Nanobody design against a Vibrio DUF2057 family protein

The target is a DUF2057 family protein from the Vibrio harveyi group, possibly a single domain of it.

Target sequence: MQLSLKVAMALSVLASTNLYAATTLVVPEDVKLLAVNMEKPKLEGGLFSDEKTIEIPDGTNQIVFKYQPEFEINDNIKNVYGDVIIAKFDVKNEELKFELPEFKTYRQAETNISPLKWQLLDSKGQPIDSC

Starting nanobody: QVQLQESGGGLVQPGGSLRLSCAASGFTVSDYAMGWFRQAPGKEREFVAASSSGGSSTNYADSVKGRFTISTDNAKNTVYLQMNSLNSGDTAVYYCAASKDGAWRFVGEKMYDYWGQGTQVTVSS

This is the structural model for those sequences.
Amino acid sequence: MQLSLKVAMALSVLASTNLYAATTLVVPEDVKLLAVNMEKPKLEGGLFSDEKTIEIPDGTNQIVFKYQPEFEINDNIKNVYGDVIIAKFDVKNEELKFELPEFKTYRQAETNISPLKWQLLDSKGQPIDSC
Amino acid sequence: QVQLQESGGGLVQPGGSLRLSCAASGFTVSDYAMGWFRQAPGKEREFVAASSSGGSSTNYADSVKGRFTISTDNAKNTVYLQMNSLNSGDTAVYYCAASKDGAWRFVGEKMYDYWGQGTQVTVSS
């Protein structure tokens, strides 16, 4: 039967690793996050669902994503699809957000989405190094 | 080719105001996202303000929000930075930048394709 108090605290420590280690990646609706560290990501939704989040480990991470903004043309929804991007970065205890081009029109996106200019920003709005 | 030329820098006392201008040639400012950056001595260049293509949306660094205003004059093809309530922390070379990709609110330097030469702003008592 019973876990000792020390074992119960060890289980609590495992649960509390999220308190220490988590870097948060904010994923906009127009970004499809395909992989985090070669695994399928589990996104956490906010009430409004425009942006989702995922907790990732501190340190070196690799993500795979594509940018796919939507445009309404004559009551139809059309996407412009960017290339699949593989990115590596090394951060600790941060909230990361994408900085992405915001195209005004479908034509502008078609012309300019590739190669994609993008960055990750930290919680202070400063760019981080990513490959 | 695309050129950006800043002007309007100078020496100002704390609490004073300056308006920087960025005259653009080779493109129409309303078609590009426009930004201002600054670099203080011994520091990395940092984001100050940006305006979306067409000018409908703006973004500001926290350190300047409420004191600085980015705006455009499409007839003169010129972007402005109105700087009010200046303090010593605002002393820097100020750079105008443009992004052809239609992006706005860009904070990162690599998102901008074209850069001006810079104009010095010095705030001293």
């Amino acid at each position: 039967m019973q876990l000792s108090l020390k074992v119960a605290m060890a289980l609590s420590v495992l649960a509390s690793t999220n308190l220490y280690a988590a870097t948060t990646l904010v994923v906009p609706e127009d970004v499809k996050l395909l992989a985090v560290n070669m695994e399928k990501p589990k996104l956490e939704g906010g009430l409004f669902s425009d942006e989702k989040t995922i907790e990732i480990p501190d340190g070196t991470n690799q993500i795979v994503f594509k940018y796919q903004p939507e445009f309404e043309i004559n009551d139809n929804i059309k996407n412009v699809y960017g290339d699949v991007i593989i990115a590596k970065f090394d951060v600790k205890n941060e909230e990361l957000k994408f900085e992405l081009p915001e195209f005004k029109t479908y034509r502008q996106a078609e012309t300019n989405i590739s190669p994609l200019k993008w960055q990750l920003l930290d919680s202070k709005g400063q760019p981080i190094d990513s490959c | 080719q695309v050129q950006l030329q800043e002007s309007g820098g100078g020496l100002v006392q704390p609490g004073g105001s300056l308006r920087l201008s960025c005259a653009a040639s080779g493109f129409t400012v309303s078609d590009y996202a426009m930004g201002w950056f600054r670099q203080a001595p011994g520091k990395e260049r940092e984001f100050v303000a940006a305006s979306s293509s067409g000018g409908s949306s703006t973004n500001y660094a926290d350190s300047v929000k409420g004191r600085f205003t980015i705006s455009t004059d499409n007839a003169k093809n010129t972007v402005y930075l109105q700087m009010n309530s200046l303090n010593s922390g605002d002393t820097a070379v100020y750079y105008c930048a443009a992004s052809k990709d239609g992006a706005w609110r860009f904070v990162g330097e690599k998102m901008y394709d074209y850069w001006g030469q810079g104009t010095q702003v010095t705030v001293s008592s």

All structures and outcomes here are computed predictions about the binding interface, not measurements.

Round 1, W104K+R105H in the binder's CDR3 loop (numbered sequentially along the chain), is predicted to boost binding greatly. Trp104 rests against target Glu102; Lys104 keeps that contact and adds a hydrogen bond to the backbone of target Leu100. His105, like the arginine before it, only grazes target Glu99, while binder Lys110 gains hydrogen bonds to target Gln119 and Ser130. Lysine plausibly suits the acidic neighborhood, although the two substitutions are not tested apart. Both enter the baseline, the best design so far.

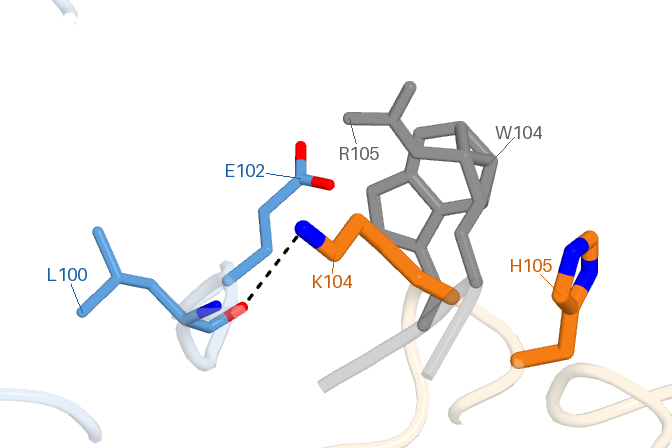
W104K+R105H beside target Leu100 and Glu102, with old side chains in gray, new ones in orange and target residues in blue. Each close-up shows one of several predicted models, with close polar atoms joined by dashes; some don't hold up in repeat predictions, and the text doesn't count them.

In round 2, D101L+A103L makes the modelled interaction much weaker. Leu101 trades the aspartate's salt bridge with target Lys117 for packing against target Phe103, Gln108 and Asn112. Ala103 sits against target Glu102, whereas Leu103 only skims that stretch. Despite new contacts from binder Gly102 and His105, binder Lys104 loses its hydrogen bond to target Leu100, and binder Phe106 loses its packing against target Glu99 and Pro101. Neither substitution is kept.

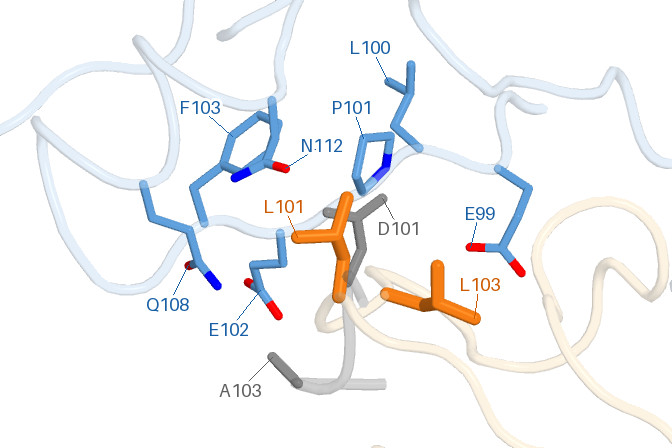
D101L+A103L with target residues Glu99 through Phe103, Gln108 and Asn112.

Round 3 takes A103L alone, which is predicted to diminish binding and is dropped. The same contacts of binder Lys104 and Phe106 disappear, and new hydrogen bonds to target Gln108 and Asn112 do not compensate. A bulkier residue at 103 probably shifts its neighbors out of place. The larger loss in round 2 suggests that Leu101 adds a cost of its own in that pairing.

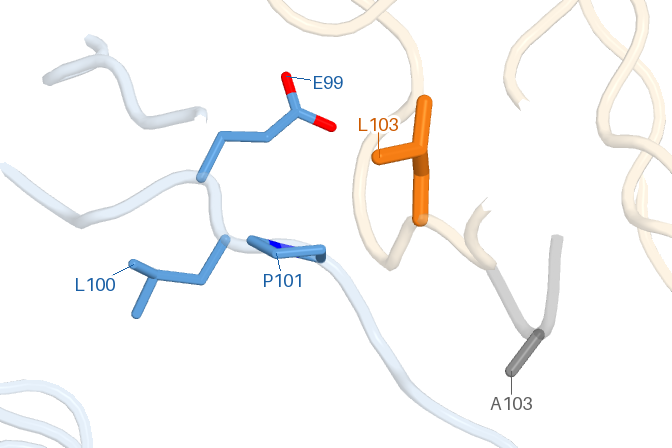
A103L near target Glu99, Leu100 and Pro101, with the old binder laid onto the new pose.

Round 4, S99Y+F106S, is predicted to destabilize the complex severely. In the baseline, Ser99 just reaches target Lys117, and Phe106 lies against target Glu99 and Pro101. The variant cannot be placed reliably on the target, so there are no new contacts to show which substitution is responsible. The baseline stands.

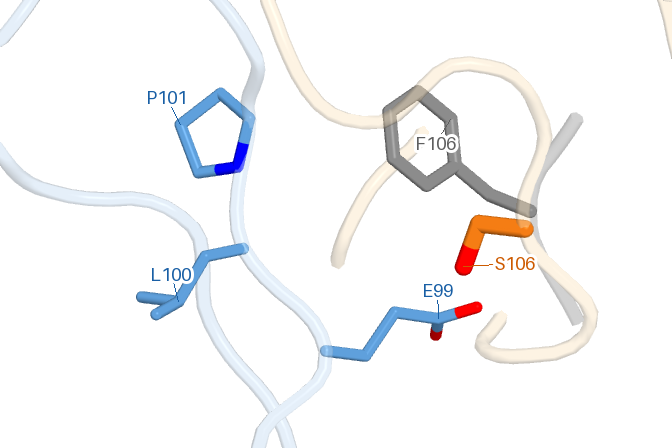
F106S laid onto the earlier pose, beside target Glu99, Leu100 and Pro101.

With F106L in round 5, the modelled interaction gets much stronger. The ring's packing against target Glu99 and Pro101 gives way to a hydrogen bond from the Leu106 backbone to that glutamate. Binder Asp101 now pairs backbone to backbone with target Glu102, and the backbone of binder Asp31 bonds to the target's Lys104. Some contacts go, including the hydrogen bond from binder Lys104 to target Leu100. The smaller, still hydrophobic leucine may let the loop settle more favorably, and it joins the baseline.

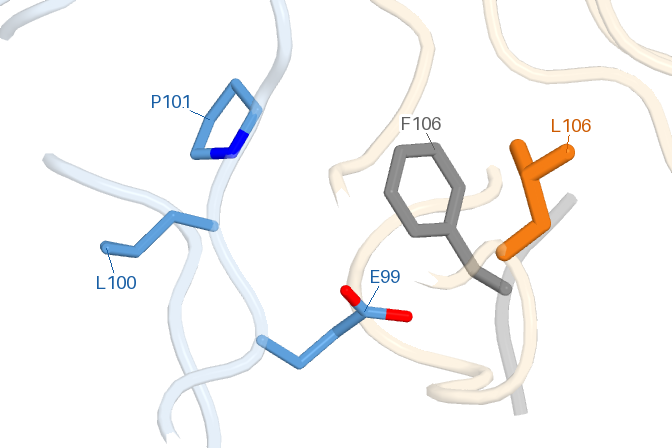
F106L with target Glu99, Leu100 and Pro101.

Round 6 combines D101T+V107S+K110N and is predicted to be beneficial. Thr101 packs against target Pro101 and Phe103, giving up the aspartate's salt bridge to target Lys117 and its hydrogen bonds. Ser107 loses the valine's contact with target Leu121, but its hydroxyl bonds to the backbone of target Gly125. Asn110 engages target Gln119 as the lysine did, and binder Lys104 gains contact with target Pro28. No single substitution can be credited, but the charge at 101 appears dispensable here. All three are carried forward.

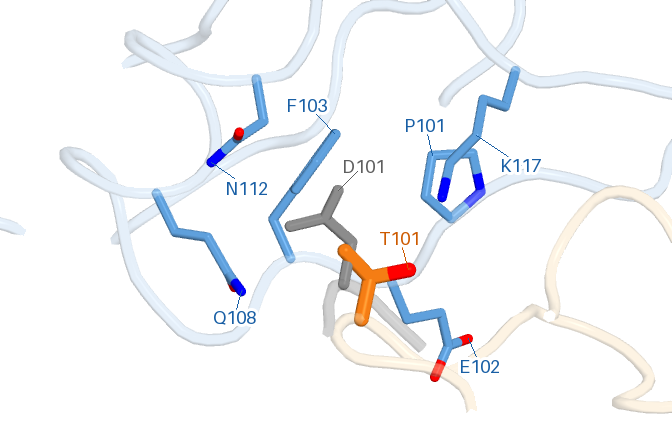
D101T among target Pro101, Glu102, Phe103, Gln108, Asn112 and Lys117.

In round 7, G102N+K104E+G108M is predicted to diminish binding sharply, and is discarded with no dependable pose. In the baseline, binder Lys104 forms a salt bridge with target Asp30 and lies against target Pro28, Tyr67, Leu100 and Glu102. Glutamate would bring like charges together, a likely source of harm. Binder Gly102 lies lightly on the target and Gly108 bonds through its backbone to target Glu99, so adding side chains there could also strain the loop.

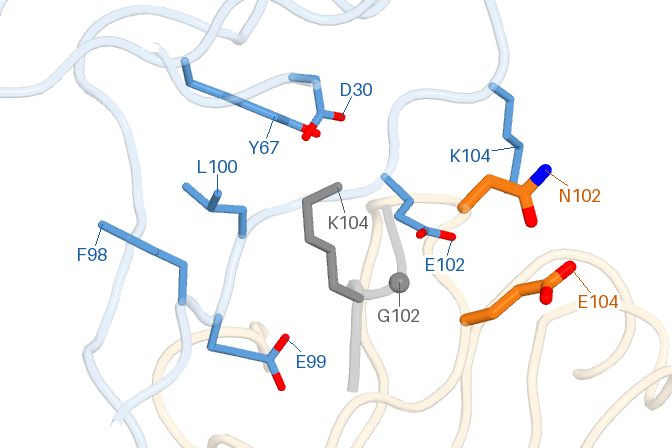
G102N+K104E laid onto the earlier pose, with target residues including Asp30, Tyr67 and Glu102.

Round 8, G102F+S107E+G108P, is predicted to be strongly deleterious and is not kept. No trustworthy pose emerges, and each substitution offers a possible cause. Proline lacks the amide hydrogen that Gly108 may donate to target Glu99. Glu107 replaces the hydroxyl that bonds to target Gly125 with a negative charge near that same glutamate, and Phe102 adds bulk where glycine allows flexibility.

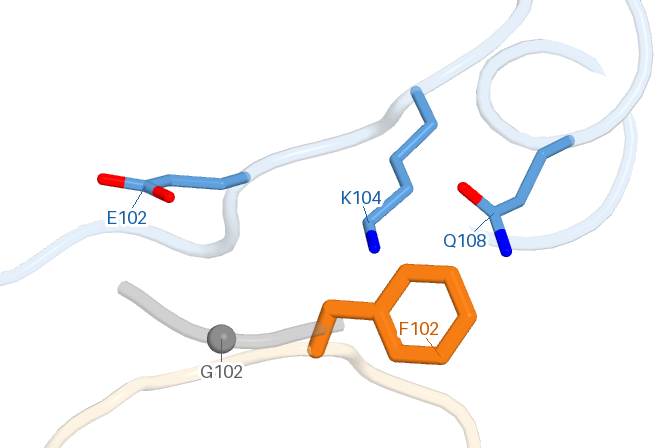
G102F near target Glu102, Lys104 and Gln108.

A103Y, in round 9, leaves the modelled interaction far weaker. Ala103 now sits against target Glu99, while the tyrosine variant finds no convincing placement. Together with the leucine result, this suggests that the position has little room to spare, and alanine stays.

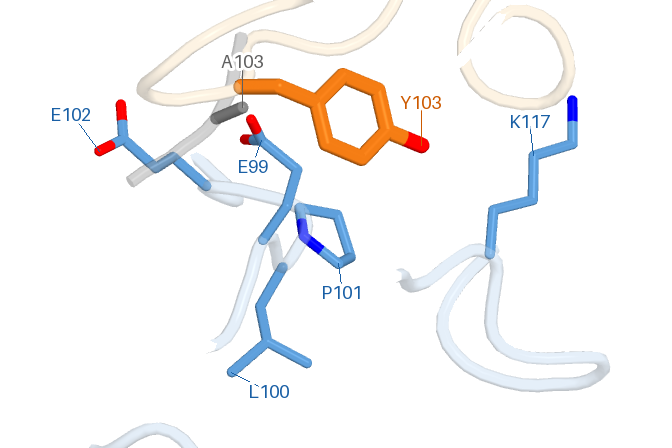
A103Y with target Glu99 through Glu102 and Lys117.

Round 10 tests K104F, which is predicted to destabilize the complex greatly and is set aside. The variant's pose is uncertain, but a phenyl ring cannot reproduce the salt bridge to target Asp30. It may also fit poorly where the slender lysine runs past target Pro28 and Tyr67.

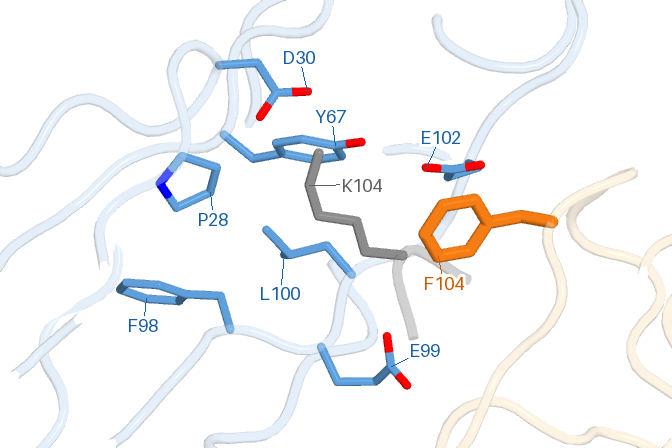
K104F laid onto the earlier pose, with target residues including Pro28, Asp30 and Tyr67.

In round 11, K104E+H105Y+N110T is predicted to be highly deleterious, leaving the baseline unchanged. Binder His105 by now contacts target Lys97, Glu99 and Leu121 and hydrogen-bonds to the backbone of target Phe98, while Asn110 meets target Gln119. Without a reliable pose, the fate of these contacts is unknown. The charge reversal shared with round 7 is a reasonable suspect, and Tyr105 and Thr110 cannot be judged separately.

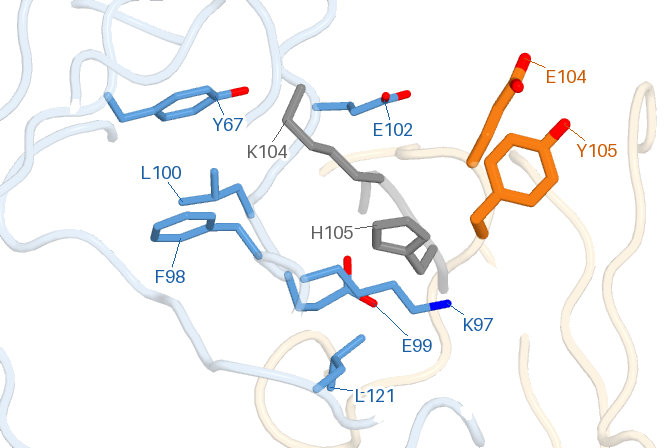
K104E+H105Y laid onto the earlier pose, with target residues including Tyr67, Lys97, Glu99 and Leu121.

Round 12, N110L, is predicted to boost binding and becomes the baseline. Both residues pack against target Gln119 and bond to it through their backbone, so the contacts do not explain the gain. Leucine may simply be easier to bury than a polar amide.

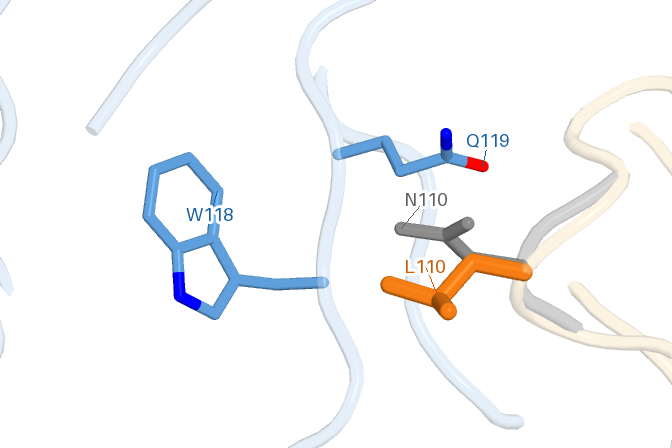
N110L beside target Trp118 and Gln119.

S107T in round 13 is predicted to be about neutral. Threonine preserves the serine's hydrogen bonds to target Glu99 and Gly125, although a backbone hydrogen bond from binder framework residue Phe47 to target Gln126 is lost. Either small hydroxyl side chain seems to serve, and the baseline keeps serine.

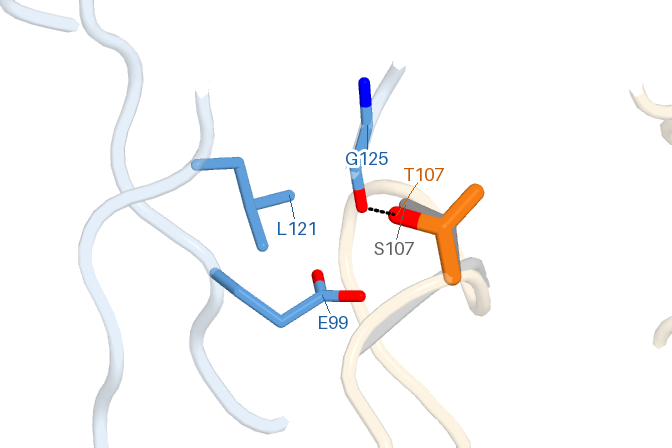
S107T with target Glu99, Leu121 and Gly125.

With G102D+E109S+M111F in round 14, the modelled interaction gets weaker. Ser109 retains the backbone bond to target Gln119, and Phe111 touches the same target residues as methionine. Binder Asp102 gains a backbone pairing with target Glu102, and binder Lys104 a salt bridge to it. However, binder Lys100 loses its backbone bond to the target's Lys104, and Ser107 its packing against target Gly125. These mixed changes give no clear cause, though an acid beside target Glu102 may be unfavorable. None of the three is kept.

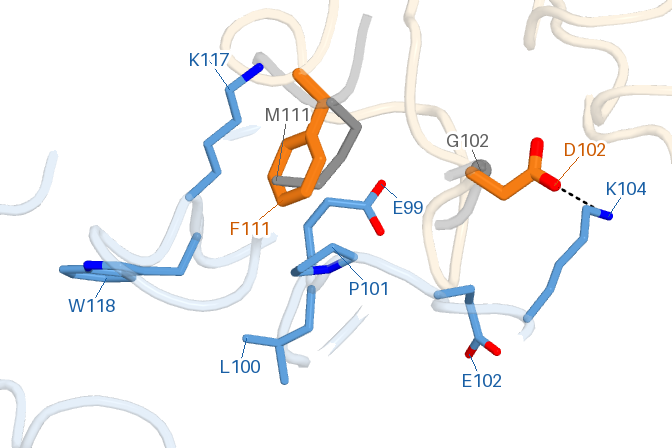
G102D+M111F with target Glu99 through Glu102, Lys104, Lys117 and Trp118.

Round 15, K104Y, is predicted to diminish binding greatly, with no credible placement on the target. Tyrosine offers a hydroxyl but, like phenylalanine, lacks the flexible chain and the positive charge that meets target Asp30. Lysine remains.

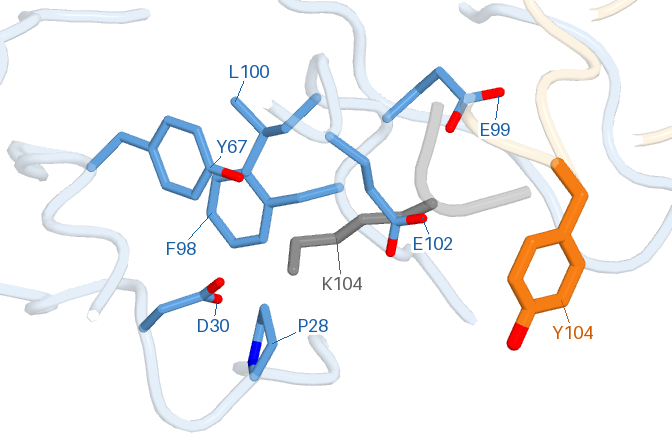
K104Y laid onto the earlier pose, with target residues including Pro28, Asp30, Tyr67 and Glu102.

The best design overall comes from round 12. It carries D101T+W104K+R105H+F106L+V107S+K110L and is predicted to bind far more strongly than the starting nanobody, with a confidently modelled interface.

Final nanobody: QVQLQESGGGLVQPGGSLRLSCAASGFTVSDYAMGWFRQAPGKEREFVAASSSGGSSTNYADSVKGRFTISTDNAKNTVYLQMNSLNSGDTAVYYCAASKTGAKHLSGELMYDYWGQGTQVTVSS

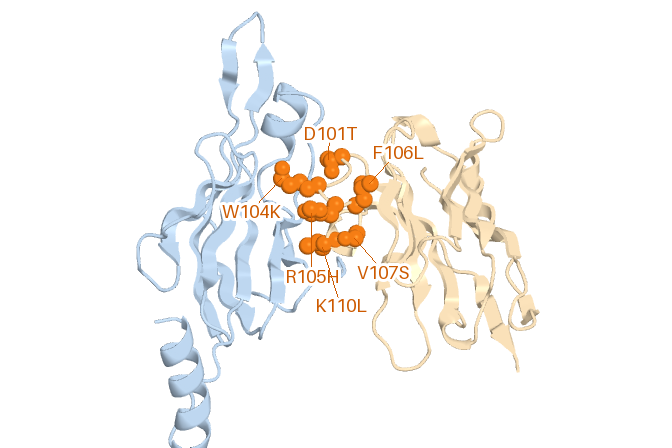
The final complex, with the target in pale blue, the binder in pale orange and side chains that differ from the start as orange spheres.

The predictions favor a CDR3 whose backbone hydrogen-bonds to the target's strand residues Glu99 and Gln119. The clearest side-chain preference is lysine at binder position 104, reaching target Asp30. Single substitutions also favor alanine at 103, leucine at 106 and 110, and either serine or threonine at 107. In the best model, binder Thr101 lies against target Pro101 and Phe103, His105 bonds to target Phe98, Met111 contacts target Pro101 and Trp118, and Asp113 pairs with target Lys117, though none of these is tested alone. The predictions argue against aromatic residues at binder position 104 and bulk at 103. Less certainly, because the evidence comes from combined substitutions, they also disfavor an acid at 104 and replacing the glycines at 102 and 108.